The target is a binding protein from Actinomadura, and the sequence used here may be just one domain of it. The site is a patch of strands and adjoining loops, approached by a helical minibinder of 74 residues.

Target sequence: MQMPKLGRRTALLAAAATMTTGLFAAAGAAPAMADTVTVNYDCVGYPSDIAVTIDAPATAGVGDTATFEVSSVVTTGAPQDLPAGEVVTDMAIVVGGAQSGTITASGLTNEATPAGQPVNMVGGEAQITFTSAGSVTFTPSTTTQVDNGAQCTVVGEAPVGATTVVS

Starting binder: MSEDERALRRFLEVYESMSPEEQKEFVRRGLEVYEQGKKHGLSDSWIAGMIMGMAGLHDNPPLEELVELLRRLQ

Co-folded model of the target and the binder:
């Protein structure tokens, strides 16, 4: 598209190409619509409110594979000072709507956090291949600490955290 | 009074502010956190911090003193 002349083709702006490439690499998906939902969890008997963000793509095509980030904030606060990376968790995500199943966001890990402060859990990654047209929903479910198997389970029902419209 | 004694006092004050039904559930859940935390190999300071966090507190008294307090409140 860019055609021709000097200021575009050559002096062209790697930044613009990078952004365009990013959208293109999403395989026809629009930029993700991240919603944050608060989920009430029971973590080995400890009540914990966790704000979950699922950066699933807003749109996709049937046959597309998307890889997307999942992050969370444990709002009830760290039980002690946490060095970065002390805890690694996986989060089950229930897939609903036009497609069903459970996928795993793997590798959510904490940033350095003083005792009592909210814990940012970052770097979780999930993947799905879309198989059917329609709305596909992603709902946070059980988390598991990788090293010890300790779990947080949802109290009641979790809200839908993200929706992808597949066509 | 020691820092640990002050922490346990703050914890007890939160407990005393609750209704009888809340107090019963609070003690039950605190003891469950202790048992499950030990079962999963969490450190004493981690478990104590979790129990104190149930009261909105960020102190970290010795776990065994905190659990002894909970048992007395049963």
């Amino acid at each position: 598209m860019q055609m021709p002349k000097l200021g575009r083709r050559t002096a062209l702006l790697a930044a613009a190409a990078t952004m365009t490439t990013g959208l293109f690499a999403a395989a026809g998906a629009a930029p993700a619509m991240a919603d944050t939902v608060t989920v009430n969890y029971d973590c080995v008997g400890y009540p914990s409110d966790i704000a979950v963000t699922i950066d699933a793509p807003a749109t996709a095509g049937v046959g597309d594979t998307a890889t997307f980030e999942v992050s969370s904030v444990v709002t009830t606060g760290a039980p002690q000072d946490l060095p970065a990376g002390e805890v690694v968790t996986d989060m089950a995500i229930v897939v609903g709507g036009a497609q069903s199943g459970t996928i795993t966001a793997s590798g959510l890990t904490n940033e350095a956090t003083p005792a009592g402060q909210p814990v940012n859990m970052v770097g979780g990654e999930a993947q799905i291949t879309f198989t059917s047209a329609g709305s596909v929903t992603f709902t946070p479910s059980t988390t598991t600490q990788v090293d010890n198997g300790a779990q947080c389970t949802v109290v009641g029902e979790a809200p839908v955290g993200a929706t992808t419209v597949v066509s | 009074m020691s820092e640990d004694e002050r922490a346990l006092r703050r914890f007890l004050e939160v407990y005393e502010s609750m209704s009888p039904e809340e107090q019963k559930e609070f003690v039950r859940r605190g003891l469950e956190v202790y048992e499950q935390g030990k079962k999963h190999g969490l450190s004493d300071s981690w478990i104590a911090g979790m129990i104190m966090g149930m009261a909105g507190l960020h102190d970290n008294p010795p776990l065994e003193e905190l659990v002894e307090l909970l048992r007395r409140l049963q």

None of these binders has been made or assayed, so every structure and outcome is a prediction.

In the starting model, the binder's second helix lies along the target's D42 to P47 stretch, and its third helix reaches the target's Y46 and the loop carrying P79 and Q80. Numbers overlap between the chains, so note that edits always refer to the binder. Each mutant is built on the running best, initially the starting design, and compared with it.

The first mutant is L42A/G53K. L42, in a binder loop, grazes the target's N148, and G53, in the third helix, only just reaches the target's Y46. The modelled interface deteriorates sharply, and the binder can no longer be placed reliably. A lysine may be hard to fit where there was no side chain, though the shortened loop residue could also be responsible.

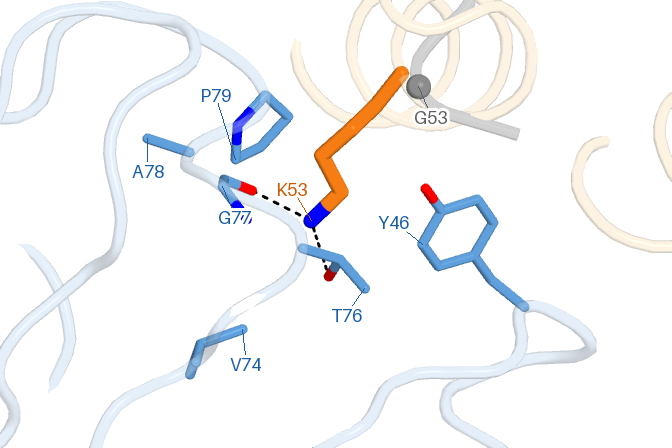
G53K near target Y46, T76, A78 and P79, with the old residue in gray, the new side chain in orange and target residues in blue. The close-ups each come from a single predicted structure, whose polar contacts are dashed; the text goes by what most predictions agree on, which may be fewer bonds.

R29E/L42E puts acids at two positions. R29, in the binder's second helix, forms a salt bridge with target D42, hydrogen bonds to the backbone of target G45 and rests against G45 and P47; binder L42 has its slight contact with target N148. The modelled interface deteriorates, leaving no trustworthy binding geometry. Glutamate cannot donate that hydrogen bond and would face an aspartate, a plausible cause, although L42E is not tested alone.

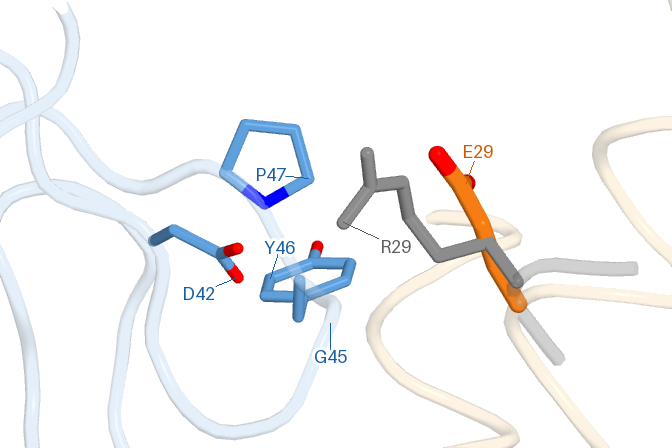
R29E beside target D42, G45, Y46 and P47.

In D4S/W46M, binder D4 is in the first helix and has no stable contact. W46, in the third, covers the target's P79, Q80, L82 and V87 and makes a backbone hydrogen bond to Q80. The modelled interface improves, and this becomes the running best. The methionine keeps P79, Q80 and the hydrogen bond while giving up L82 and V87, and S4 makes no contact. A flexible side chain may settle against this loop more easily than a rigid indole, but the contacts do not explain the gain or say which edit provides it.

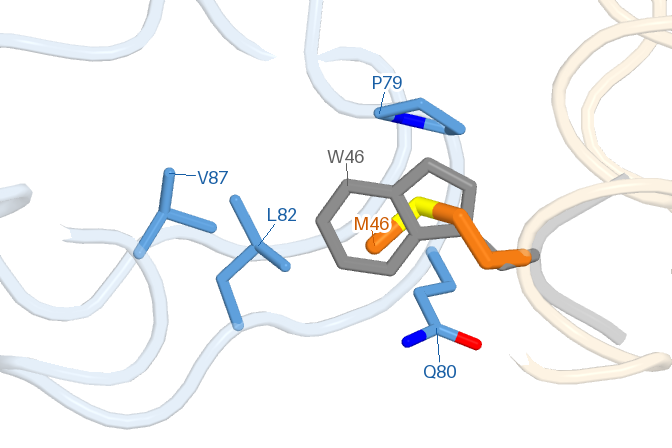
W46M with target P79, Q80, L82 and V87.

L42F changes only the binder's loop leucine, which now skims target Q145 and N148. Here the modelled interface improves, and the edit is kept. The phenylalanine sits against target A150, so the larger, flat ring probably bridges a gap that leucine leaves open.

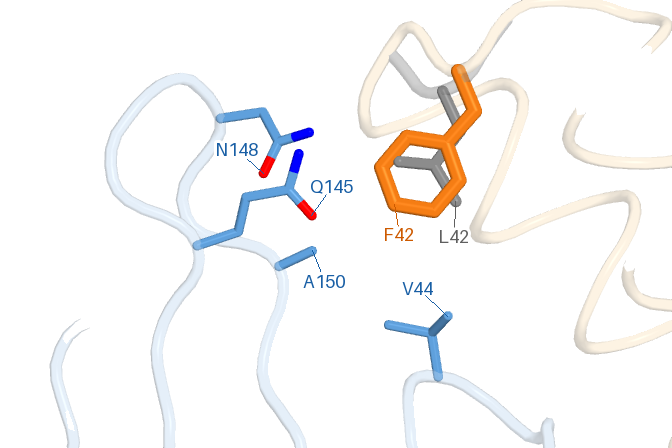
L42F among target V44, Q145, N148 and A150.

Next comes V33W/S45Y. V33, in the binder's second helix, lies on target G45 and Y46, while S45, in the third, hydrogen bonds to target Q80. The modelled interface deteriorates badly, with no dependable placement of the binder. Both edits put a large ring where a small residue already reaches the target, so either could hold the surfaces apart.

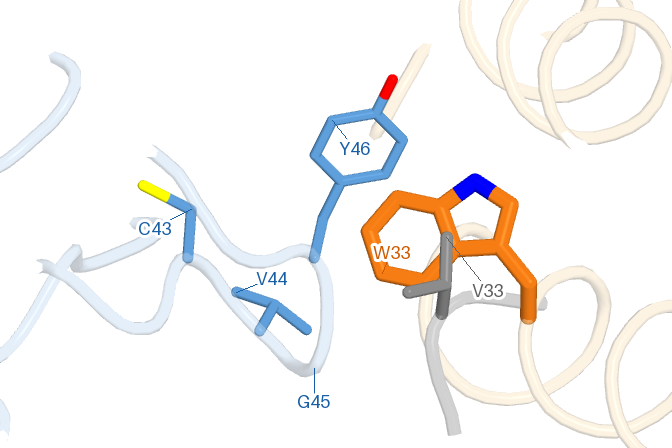
V33W next to target C43, V44, G45 and Y46.

M46E/G53I alters the third helix, where binder M46 contacts target P79 and Q80 and binder G53 lies at the edge of target Y46. The result is a large deterioration of the modelled interface. The glutamate keeps its contact with Q80 but loses P79 and the backbone hydrogen bond, while the isoleucine reaches Y46 and P79. A carboxylate is a poor partner for a proline ring, and the isoleucine may be crowding the target despite its new contacts.

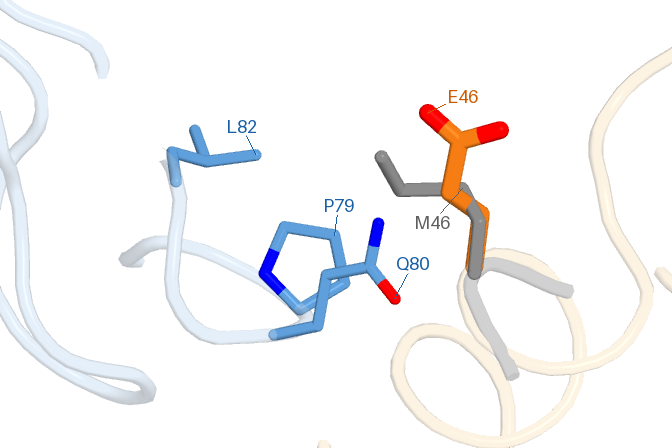
M46E alongside target P79, Q80 and L82.

F42L/H58N edits two binder loop residues: F42, against target A150, and H58, against target G116. The modelled interface deteriorates markedly. The leucine has no lasting contact, and the asparagine only brushes G116. Since F42L undoes an earlier gain it probably accounts for some of the loss, and the smaller side chain at 58 may add to it.

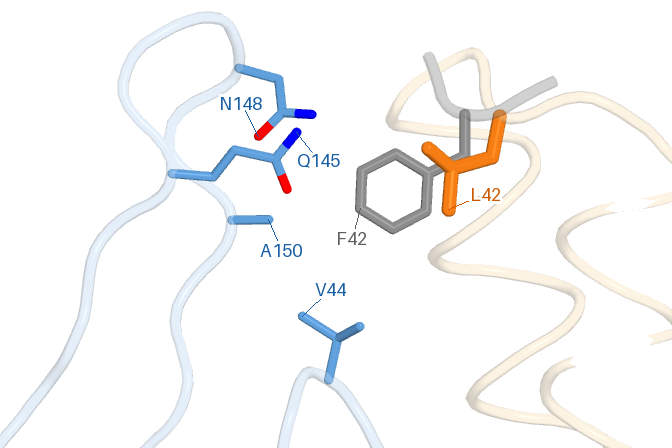
F42L with target V44, Q145, N148 and A150.

E22M/H40M introduces two methionines into the second helix. Binder E22 makes no steady contact, whereas H40 leans on target N148 and A150. With this pair, the modelled interface deteriorates steeply. M22 stays off the target, and M40 keeps A150 but trades N148 for G149. The polar ring may suit the asparagine better, or losing a charge at 22 may affect the binder itself; so small a shift in contacts leaves the cause open.

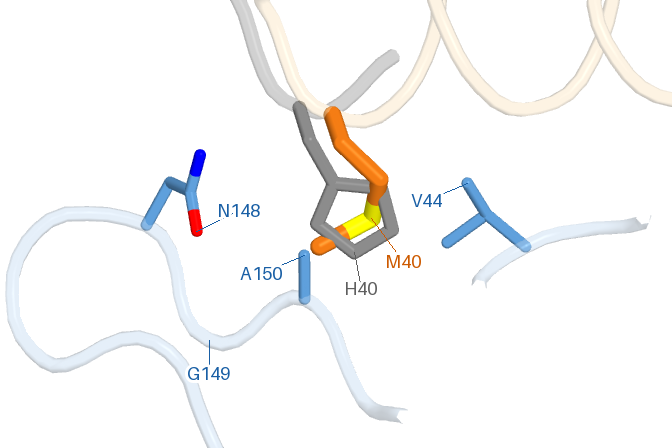
H40M near target V44, N148, G149 and A150.

R29P/G49L replaces the binder arginine that engages target D42, G45 and P47, together with a third-helix glycine that grazes target P79. The modelled interface deteriorates severely, and the docking becomes uncertain. Proline removes the salt bridge and tends to disrupt a helix, while leucine adds bulk at a close approach. Either could be enough.

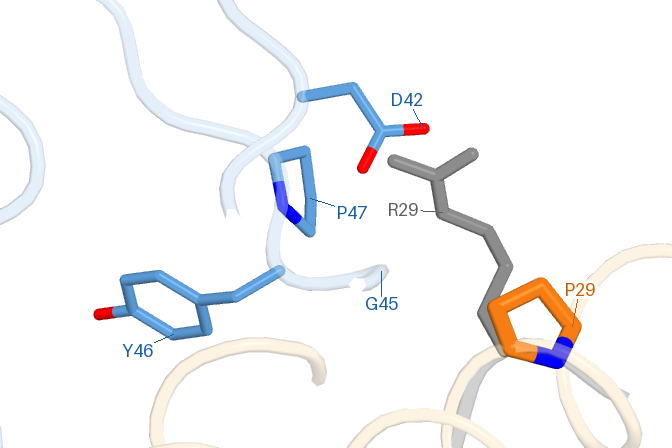
R29P, laid onto the earlier design's pose, with target D42, G45, Y46 and P47.

S17A changes a first-helix serine with no steady target contact. The modelled interface is essentially unchanged, and the edit is not carried forward. Alanine makes no contact either, as expected this far from the site.

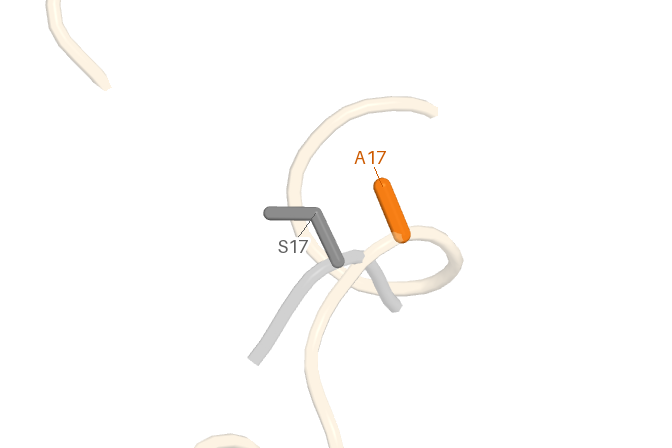
S17A, with no target residue close enough to be drawn.

In Q36R/H58Y, Q36 of the binder's second helix lies against target V44, and loop residue H58 against target G116. The modelled interface improves, giving a new running best. The arginine stays on V44, while the tyrosine covers target A115 and G116 and hydrogen bonds to the backbone of target T76. Binder E32 also comes close to target D42, a pairing of like charges. The tyrosine's longer reach is an attractive explanation, but added positive charge in this acidic neighbourhood could help too, and the edits are not separated.

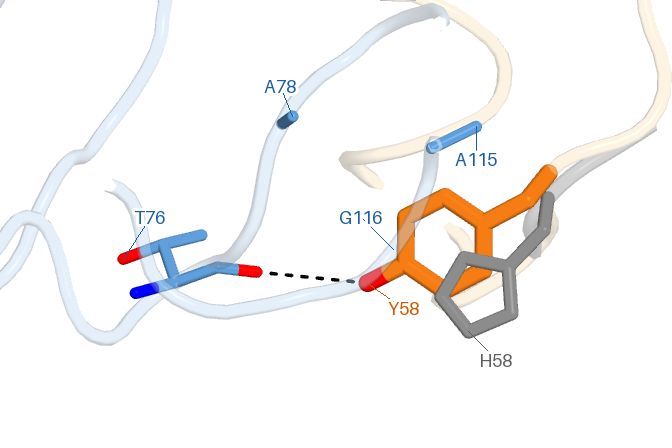
H58Y with target T76, A78, A115 and G116.

E32R/M50K introduces two basic residues. Binder E32 sits on target G45, near D42, and M50, in the third helix, lies against target Y46 and P79. The modelled interface deteriorates so far that no reliable complex emerges. Arginine might have relieved the repulsion from D42, but any such benefit is hidden. Burying a lysine against tyrosine and proline rings is the likelier problem, though the arginine may simply not fit.

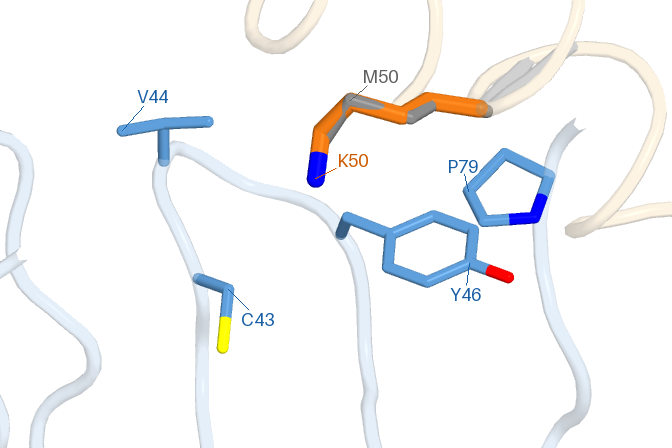
M50K, laid onto the earlier design's pose, with target C43, V44, Y46 and P79.

F26Y adds a hydroxyl to a second-helix residue that has no stable contact with the target. The modelled interface improves, and the tyrosine joins the running best. It makes no steady contact itself, but binder M54 now reaches target P47. The effect is presumably indirect, perhaps a small adjustment in how the binder's helices sit together.

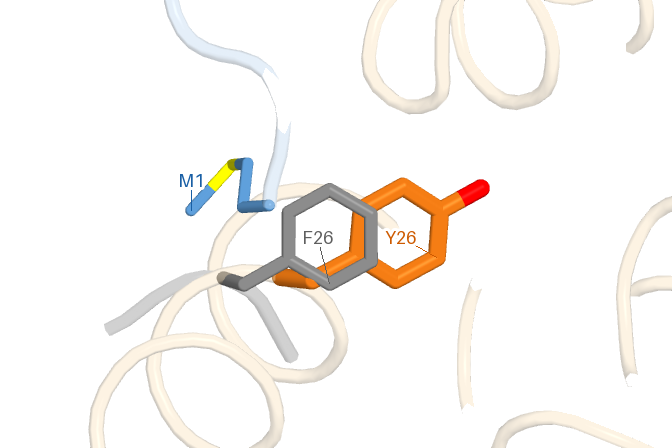
F26Y with target M1.

E25L/R36H stays in the second helix, where binder E25 is off the target and R36 lies on target V44. A large deterioration of the modelled interface follows. The leucine makes no contact and the histidine still touches V44, but binder R29 loses both its salt bridge to target D42 and its contact with P47. Binder E32 also leaves the vicinity of D42. This suggests that the helix shifts and gives up a polar anchor, though either edit could be the trigger.

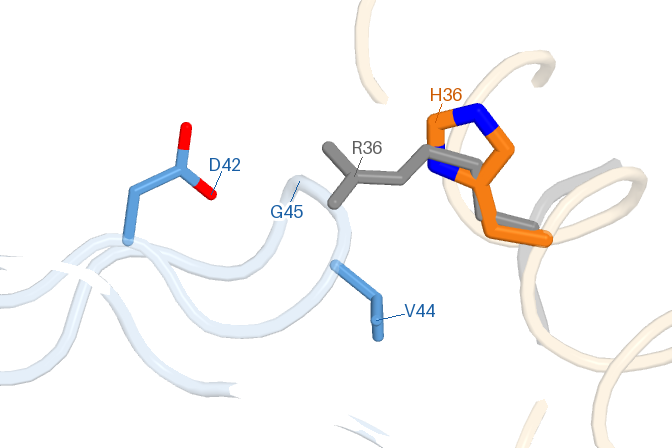
R36H beside target D42, V44 and G45.

E22Q removes the charge from binder E22, which has no lasting target contact. The modelled interface holds about level, and the running best stays as it is. Glutamine makes no contact either. This charge therefore seems dispensable, which makes its loss a weak explanation for the earlier E22M/H40M result.

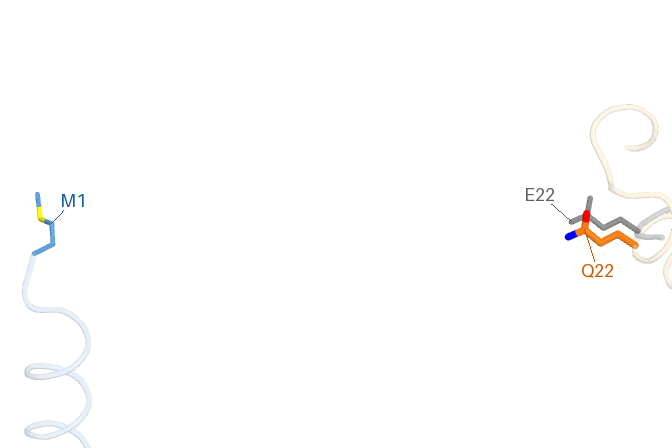
E22Q with target M1.

Y26K/R36E changes binder Y26, which has no steady target contact, and R36, which rests on target V44. The modelled interface deteriorates. The lysine stays off the target and the glutamate still meets V44, so contacts alone do not account for it. Another acid near target D42 may be unfavorable, and lysine may not provide the indirect support that tyrosine seems to give.

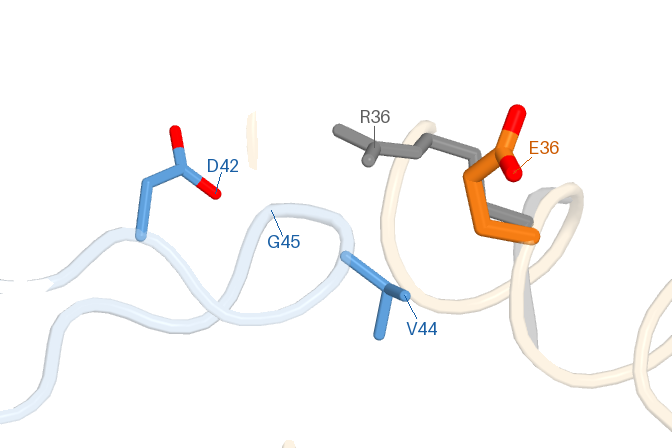
Y26K/R36E at position 36, with target D42, V44 and G45.

F42G removes the binder ring that by now lies against target V44, N148 and A150. The modelled interface deteriorates drastically, and the binder's position is no longer well defined. This single edit shows how much the model depends on the position. Glycine leaves the patch uncovered and probably loosens the loop as well.

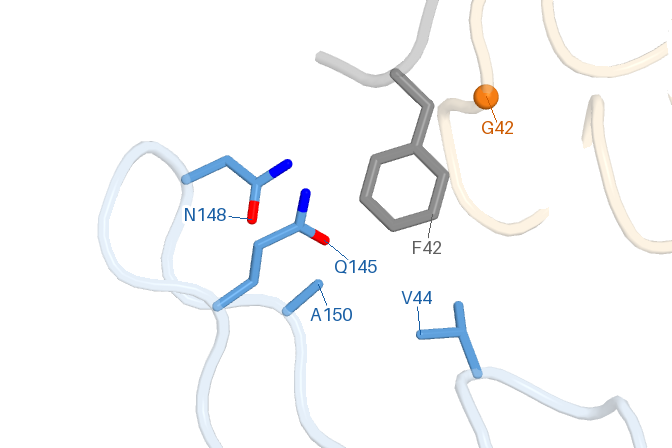
F42G among target V44, Q145, N148 and A150.

E32D shortens the binder glutamate that lies on target G45 close to D42. The modelled interface deteriorates, and the glutamate is retained. Aspartate makes only glancing contact with target V44 and G45. Although it is no longer close to D42, the lost packing, perhaps together with aspartate's weaker helix preference, apparently outweighs that relief.

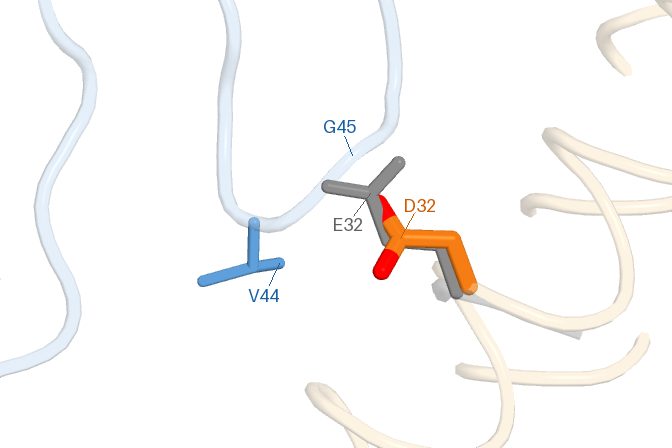
E32D next to target V44 and G45.

The best design overall is the running best established by F26Y. It carries D4S/F26Y/Q36R/L42F/W46M/H58Y, and its modelled interface is confidently predicted and greatly improved over the start.

Final binder: MSESERALRRFLEVYESMSPEEQKEYVRRGLEVYERGKKHGFSDSMIAGMIMGMAGLYDNPPLEELVELLRRLQ

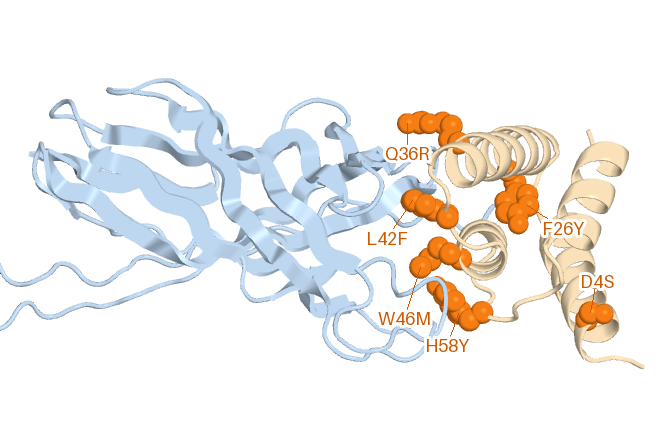
The whole final complex, with the target in pale blue, the binder in pale orange and side chains that differ from the start as orange spheres.

The predictions favor a binder that lays a helix closely along the target's D42 to P47 stretch. On the binder, that means arginine at 29 to pair with target D42 and the G45 backbone, glutamate rather than aspartate at 32, a compact valine at 33, and arginine at 36 over target V44. They favor nonpolar side chains against the target's Y46, P47 and P79, supplied by binder methionines 46, 50 and 54, with binder S45 hydrogen bonding to target Q80.

Rings are favored at the flanks. The clearest case is binder F42 against target V44, N148 and A150, with binder H40 beside it. Binder Y58 covers target A115 and G116, although its hydrogen bond to T76 does not persist in the final model. Binder Y26 appears to help without steadily touching the target.

The models argue against shrinking binder positions 32 or 42. More tentatively, because the evidence comes from paired edits, they also disfavor replacing the binder's R29 or R36, putting charge at 46 or 50, and adding bulk at 33, 45, 49 or 53, where small residues seem to let the helices sit close to the target.